User: How can an antibody hold a site that mixes exposed aromatic rings with charged side chains and polar backbone? The target is a LacI family DNA-binding transcriptional regulator from an unclassified Microbacterium.

Target sequence: MSGERAPTIEDVATAAHVSRSTVSRVINHDPRVSFAVWEAVTRAIQELAYIPDPSAQALARRRGAAPGAEPDAGPV

Starting Fv: VH: QVQLKQSGPGLVQPSQSLSITCTVSGFSLTDYFVHWVRQSPGKGLEWLGLILPGGNTFYSPAFISRLSISEDNSKSQVFFKMNSLQADDTAIYFCARDILRVGPGIMAYWGQGTSVTVSS VL: DIVMTQSQKFMSTTVGDRVSITCKASQNIKSYLAWYQQKPGQSPKLLIYSASNRHTGVPDRFTGSGSGTDFTLTISNMQSEDLADYFCQQTKGVLSLTFGGGTKLEIK

Modelled complex:
């Protein structure tokens, strides 16, 4: 584990073998995520010591929503 | 109706192990996360860990070296075991069900608690 | 870890009053905030999730508000059965779930 820079959402996606948007769904508590995906992403977050940035997550969600508006996560 | 009922001891000797059984009804362990939380006068509410459907677990880093959570789905039971108890482990221990299937850690339903005293 | 601070450990009130309990997060947690009520000798009871959504069976007099770092639980028309400890909890962390220190509501 390198200490040169903080882990990114892309690093989590790579370690969990999922897309960046799948990582975002787990972080935002999307109930449609399978247990297997939730576990893989959560293991990657724990192993990398990834800390979600609310501002960066909000910005990423805005960009993902603009052309074909992704549904909001349900209440969590 | 959703219920979580806890068993286990009230008095534990130092360095011994704590075992608590949480028996659930009104939902299936194949569908929801179950969390463990303790409450002590000095530290308040502390999250200890969870078990997800399929039996895999995640533990708080502070407890990972001595905490084990497991389940028996056929009996609707979750088992909590913590080793090497010390005086500052004196607390009320709770099991709790998450509000959603893939849970965000919102604890919607709680067991009645198991009061544990570790004699010094 | 995200530190949750409830600066008022005790609050005095009377039946019929409006009470506001505050909770501050050490970093932006958007609306990932829950409130719990705990009466003496009982387990916590979920009141509010996602900052403002009442859990099933929670009376309308309980209102959650706020986002980001500053959150408020408001009890309008205070009732005697509302005397309890109140805890906030951040739910932003996937594995880092932390609680406020609590606010005990007492009768004057």
């Amino acid at each position: 584990m390198s200490g040169e820079r903080a882990p990114t959402i892309e690093d989590v996606a790579t370690a969990a073998h999922v897309s960046r948007s799948t990582v975002s769904r787990v972080i935002n508590h999307d109930p449609r995520v399978s247990f297997a995906v939730w576990e893989a992403v959560t293991r990657a977050i724990q192993e990398l010591a990834y800390i979600p940035d609310p501002s960066a997550q909000a910005l990423a969600r805005r960009r993902g929503a603009a052309p074909g508006a992704e549904p909001d996560a349900g209440p969590v | 109706q959703v219920q979580l009922k806890q068993s286990g001891p009230g008095l534990v000797q130092p360095s011994q192990s704590l075992s608590i059984t949480c028996t659930v009804s009104g939902f299936s362990l194949t569908d929801y996360f179950v969390h463990w939380v303790r409450q002590s006068p000095g530290k308040g509410l502390e999250w200890l860990g969870l078990i997800l459907p399929g039996g895999n677990t995640f533990y708080s880093p502070a407890f990972i070296s001595r905490l084990s959570i497991s389940e028996d789905n056929s009996k609707s039971q979750v088992f909590f075991k913590m080793n090497s108890l010390q005086a500052d482990d004196t607390a009320i221990y709770f099991c709790a069900r998450d509000i959603l299937r893939v849970g965000p850690g919102i604890m919607a339903y709680w067991g009645q608690g198991t009061s544990v005293t570790v004699s010094s | 870890d995200i530190v949750m601070t409830q600066s008022q450990k005790f609050m005095s009130t009377t039946v019929g009053d409006r009470v506001s309990i505050t909770c501050k997060a050490s970093q932006n947690i958007k609306s990932y905030l829950a409130w719990y009520q705990q009466k003496p000798g009982q387990s916590p009871k979920l009141l509010i999730y996602s900052a403002s959504n009442r859990h099933t069976g929670v009376p309308d007099r309980f209102t959650g508000s706020g986002s980001g770092t500053d959150f408020t639980l408001t009890i309008s028309n205070m009732q005697s059965e509302d005397l309890a400890d109140y805890f906030c909890q951040q739910t932003k962390g996937v594995l880092s779930l932390t609680f406020g220190g609590g606010t005990k509501l007492e009768i004057k």

Expert: It must cover greasy surface without stranding polar groups. Structures and outcomes here are all computed, not measured. Numbering runs sequentially along each chain; H: and L: mark the binder's heavy and light chains, and unprefixed residues, such as histidine H29, are the target's.

User: The first step is H:N56→G/H:P104→K. H:N56 hydrogen-bonds to E39, and H:P104 rests against H29 and V76. Does this tend to improve or spoil binding?

Expert: It is predicted to improve it, giving a new running best. H:G56 only grazes E39, while H:K104 meets W38 and hydrogen-bonds to H29 through its own backbone, perhaps because lysine has the NH that proline lacks. The binder shifts, bringing H:L52 against E39 and H:L100 against F35. Neither replacement can be credited alone.

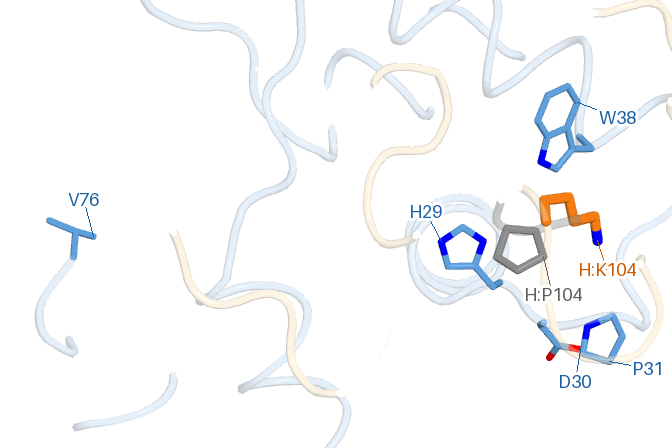
H:P104→K near H29, P31 and W38, with the old side chain gray, the new one orange and target residues blue. Dashes in these pictures mark polar contacts in a single prediction; only those that persist from model to model count as bonds in the text.

User: Does H:L100→F/H:G103→Y/L:K92→N weaken or strengthen that design's grip? H:L100 touches F35, H:G103 brushes H29, and the L:K92 backbone bonds to H29.

Expert: It strengthens the predicted grip, so all three carry forward in the running best. H:F100 and L:N92 keep no steady contact, but H:Y103 lies against H29 and W38, plausibly filling space that glycine leaves empty. In the shifted pose, H:L50 reaches W38, H:V102 meets P31, and H:K104 bonds to the H29 backbone.

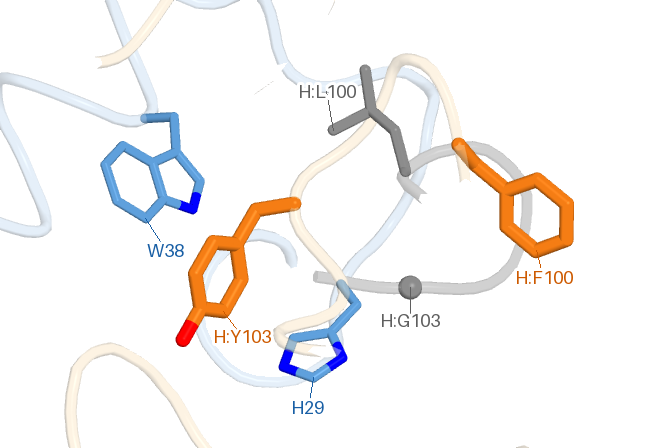
H:G103→Y/H:L100→F with H29 and W38, the old binder overlaid on the new pose.

User: H:L52 touches F35, W38 and E39, and H:Y103 spans H29 and W38. Does H:L52→M/H:Y103→K make the binder stick better?

Expert: No, predicted binding is far worse. Methionine keeps leucine's partners, but H:K103 reaches only W38, and the binder shifts. A flexible lysine probably cannot substitute for a flat ring here.

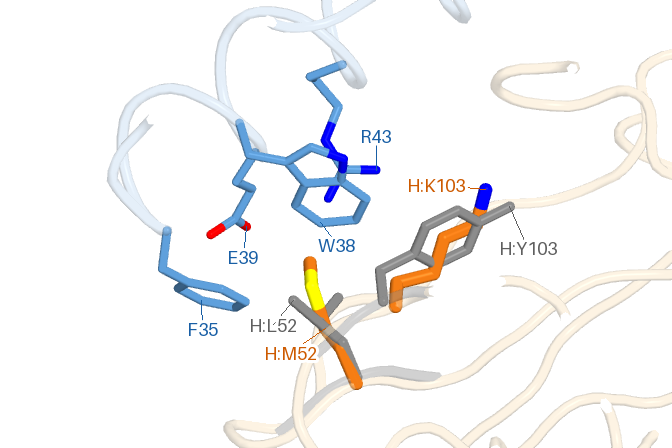
H:L52→M/H:Y103→K with F35, W38, E39 and R43.

User: What would H:D31→P/H:Y103→S/L:G93→S do? H:D31 skims F35, H:Y103 contacts H29 and W38, and the L:G93 backbone bonds to H29.

Expert: Probably weaken binding greatly. No reliable complex is predicted, so new contacts are unknown. Losing the ring may matter, as may restricting the backbone at the other two positions.

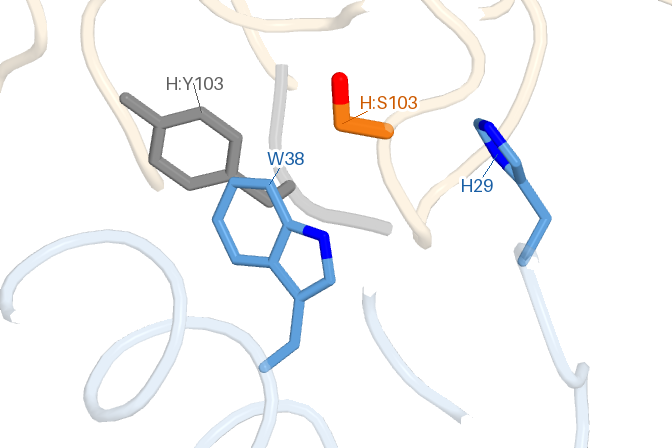
H:Y103→S beside H29 and W38.

User: H:F33 lies against F35 and W38, while H:R101 hardly reaches F35. Is H:F33→G/H:R101→S expected to increase affinity?

Expert: No, a large decrease is expected. Neither new residue holds a contact, and H:L50 and H:P53 slip off W38 and F35. Removing phenylalanine likely hollows out the aromatic cluster.

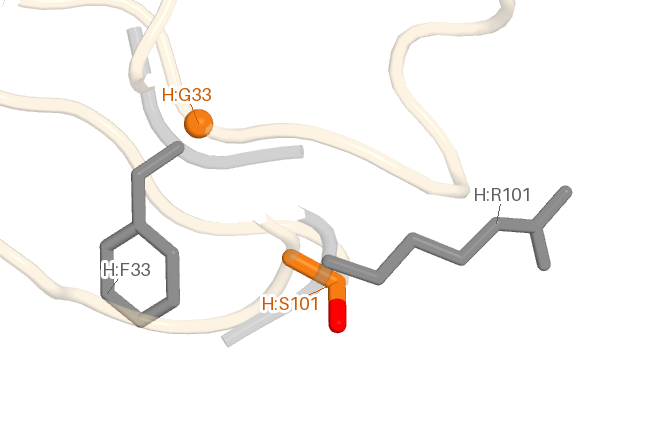
H:F33→G/H:R101→S, with no target residue near enough to draw.

User: H:P53 touches F35, and H:F58 covers W38, E39, T42 and R43. Is H:P53→F/H:F58→Y tighter, looser or the same?

Expert: Far looser in the prediction, with no dependable placement. Extra bulk beside F35 or an added hydroxyl against the helix could be responsible.

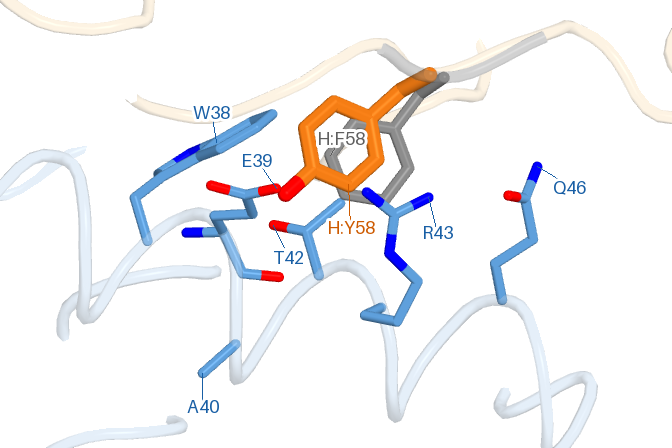
H:F58→Y overlaid on the earlier pose near W38, E39, T42 and R43.

User: Does H:F58→Y/H:V102→D tend to improve or spoil binding? H:F58 has those same four partners, and H:V102 touches P31.

Expert: It is predicted to spoil it badly, again leaving the pose uncertain. The tyrosine is a recurring suspect, but aspartate is also a poor match for nonpolar P31.

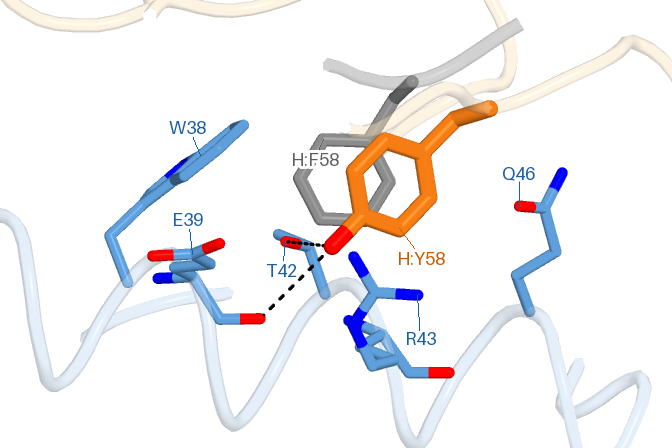
H:F58→Y near W38, E39, T42 and R43.

User: H:Y103 sits against H29 and W38, and H:K104 touches H29 and bonds to its backbone. How does H:Y103→G/H:K104→T affect the grip?

Expert: It sharply weakens the modelled grip. The binder adopts a different pose, with H:G103 grazing W38 and T42, and H:T104 against T42 and Q46. The original pair seems to anchor this loop at H29.

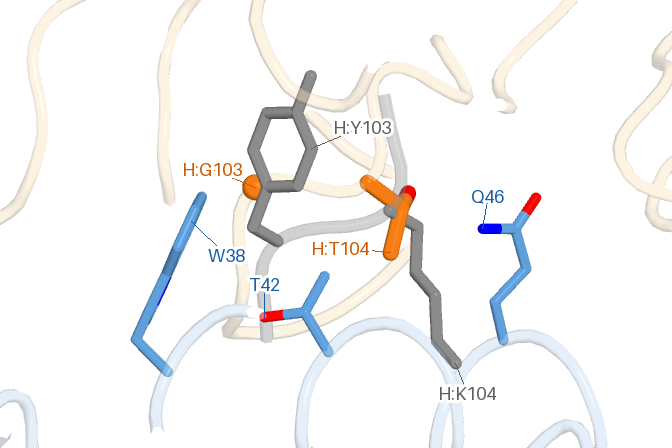
H:K104→T/H:Y103→G with W38, T42 and Q46.

User: Does H:P53→Y/H:R101→S make it stick better? H:P53 contacts F35, which H:R101 only brushes.

Expert: No, predicted binding is worse, though less drastically. H:Y53 still meets F35, and H:S101 has no steady partner. The binder shifts, parting H:Y103 from H29 and H:V102 from P31, perhaps to accommodate the larger ring.

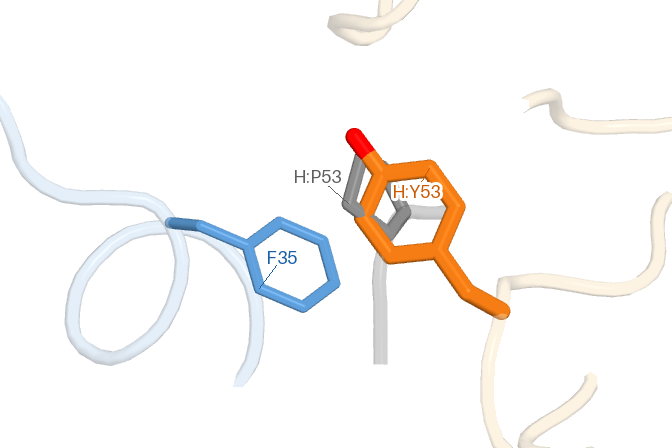
H:P53→Y beside F35.

User: What should H:T57→D/H:Y59→Q/L:L95→Q do? The backbones of H:T57 and H:Y59 bond to R43 and Q46 respectively, and L:L95 touches T42 and Q46.

Expert: Probably weaken binding severely; the prediction finds no trustworthy pose. Aspartate near R43 looks attractive, but the existing bond uses backbone, and glutamine may sacrifice leucine's nonpolar fit.

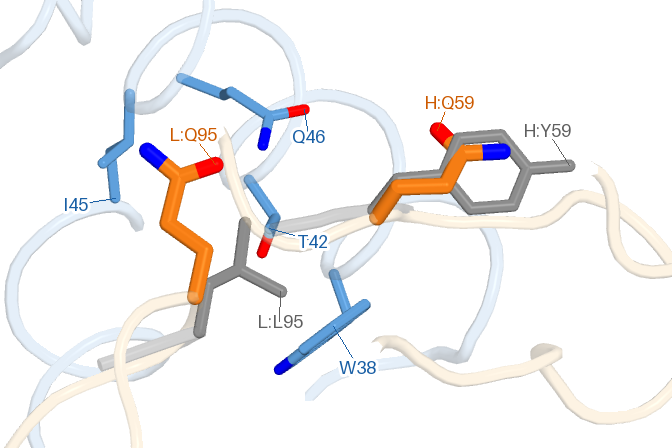
L:L95→Q/H:Y59→Q overlaid on the earlier pose near T42, I45 and Q46.

User: H:G56 skims E39, and H:Y59 has its backbone bond to Q46. Is H:G56→R/H:Y59→F expected to raise affinity?

Expert: No, a steep drop is expected. The binder sits differently, with H:R56 bonding to the V33 backbone instead of pairing with E39, and H:F59 losing steady contact. Arginine may not fit where glycine does.

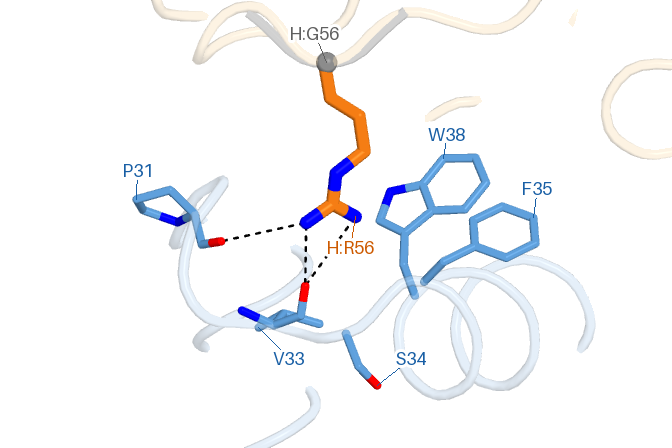
H:G56→R with V33, F35 and W38.

User: Is H:Y59→F/L:T91→S tighter, looser or the same? These residues bond through their backbones to Q46 and H29 respectively.

Expert: About the same, as computed, so the running best stays. Both bonds survive, as suits interactions that need no particular side chain, and L:Y32 gains contact with N28. This points to arginine as the likelier problem in the previous step.

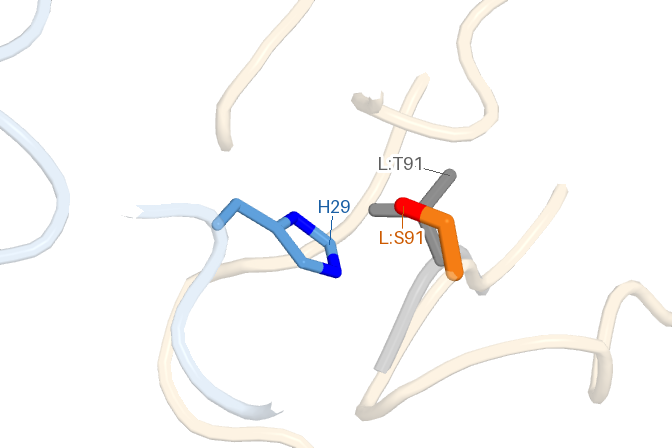
L:T91→S beside H29.

User: Does H:F33→M/H:G56→I/H:F58→Y tend to help or harm? H:F33 touches F35 and W38, H:G56 grazes E39, and H:F58 covers W38, E39, T42 and R43.

Expert: It is predicted to harm binding greatly, with no credible pose. That makes three such results with H:F58→Y, though never alone; the lost ring at H:33 or crowding at H:56 may contribute.

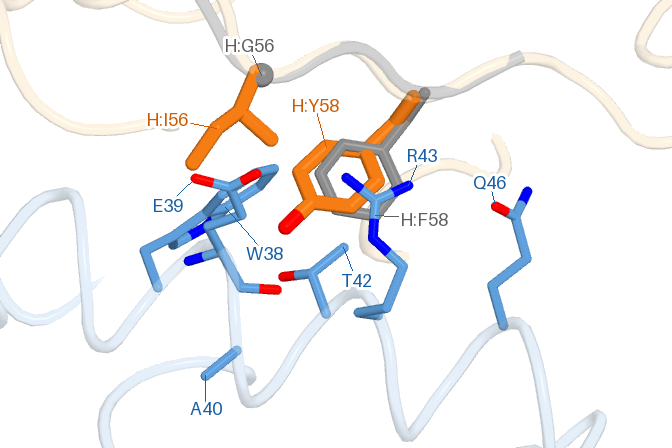
H:F58→Y/H:G56→I overlaid on the earlier pose near W38, E39 and R43.

User: H:F33 and H:L52 both touch F35 and W38, H:L52 also meets E39, and H:K104 bonds to the H29 backbone. Does H:F33→R/H:L52→Y/H:K104→R weaken or strengthen the grip?

Expert: It greatly weakens the predicted grip. H:Y52 adds hydrogen bonds to E39 and R43, and H:R104 preserves lysine's contacts. However, H:R33 misses F35, and H:L50 and L:V94 leave W38 as the binder shifts. The new bonds apparently cannot repay the lost nonpolar contact.

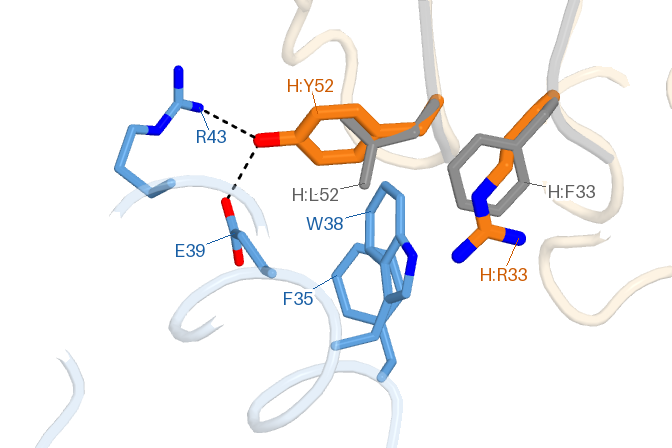
H:L52→Y/H:F33→R with F35, W38, E39 and R43.

User: Does H:D31→E/H:L52→F/L:G93→L make it stick better? H:D31 brushes F35, H:L52 contacts F35, W38 and E39, and the L:G93 backbone bonds to H29.

Expert: No, predicted binding is far worse, and no pose is secure. Bulk at H:52 or L:93 may crowd the interface, but there are no contacts to settle it.

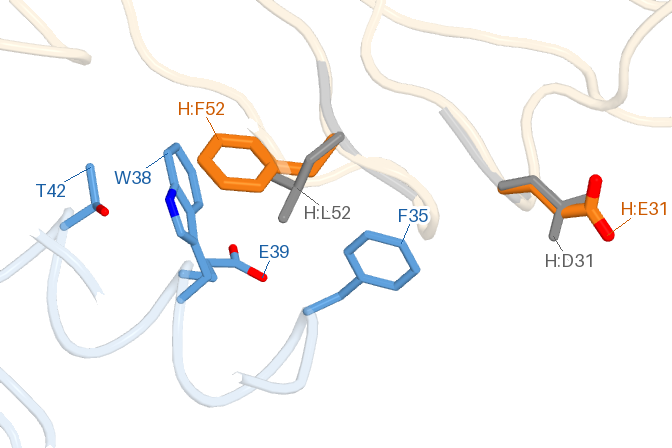
H:L52→F/H:D31→E overlaid on the earlier pose near F35, W38 and E39.

User: Which design is best overall, and what does this target want?

Expert: The second step's design, carrying H:N56→G/H:L100→F/H:G103→Y/H:P104→K/L:K92→N. Its interface is confidently modelled, and its predicted binding is far better than the start's.

Final Fv: VH: QVQLKQSGPGLVQPSQSLSITCTVSGFSLTDYFVHWVRQSPGKGLEWLGLILPGGGTFYSPAFISRLSISEDNSKSQVFFKMNSLQADDTAIYFCARDIFRVYKGIMAYWGQGTSVTVSS VL: DIVMTQSQKFMSTTVGDRVSITCKASQNIKSYLAWYQQKPGQSPKLLIYSASNRHTGVPDRFTGSGSGTDFTLTISNMQSEDLADYFCQQTNGVLSLTFGGGTKLEIK

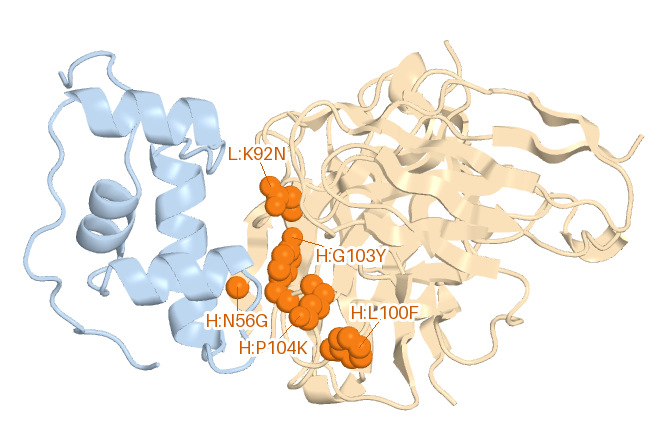
The final complex, target pale blue and binder pale orange, with changed side chains as orange spheres.

The predictions favor nonpolar cover around F35 and W38: phenylalanine at H:33, leucine at H:50 and H:52, and proline at H:53. Along that helix, they favor H:F58, L:V94 and L:L95 against T42 and its neighbors, with backbone bonds from H:57 and H:59 to R43 and Q46. At the target's loop, they favor an aromatic H:Y103 bridging H29 and W38, H:K104 donating a bond to the H29 backbone, and H:V102 against P31.

Conservative replacements at H:59 and L:91 appear tolerated. The predictions argue against removing the rings at H:33 or H:103, enlarging H:G56 or L:G93, adding rings at H:52 or H:53, and placing tyrosine at H:58. Because replacements come in groups, each of these individual preferences remains an inference.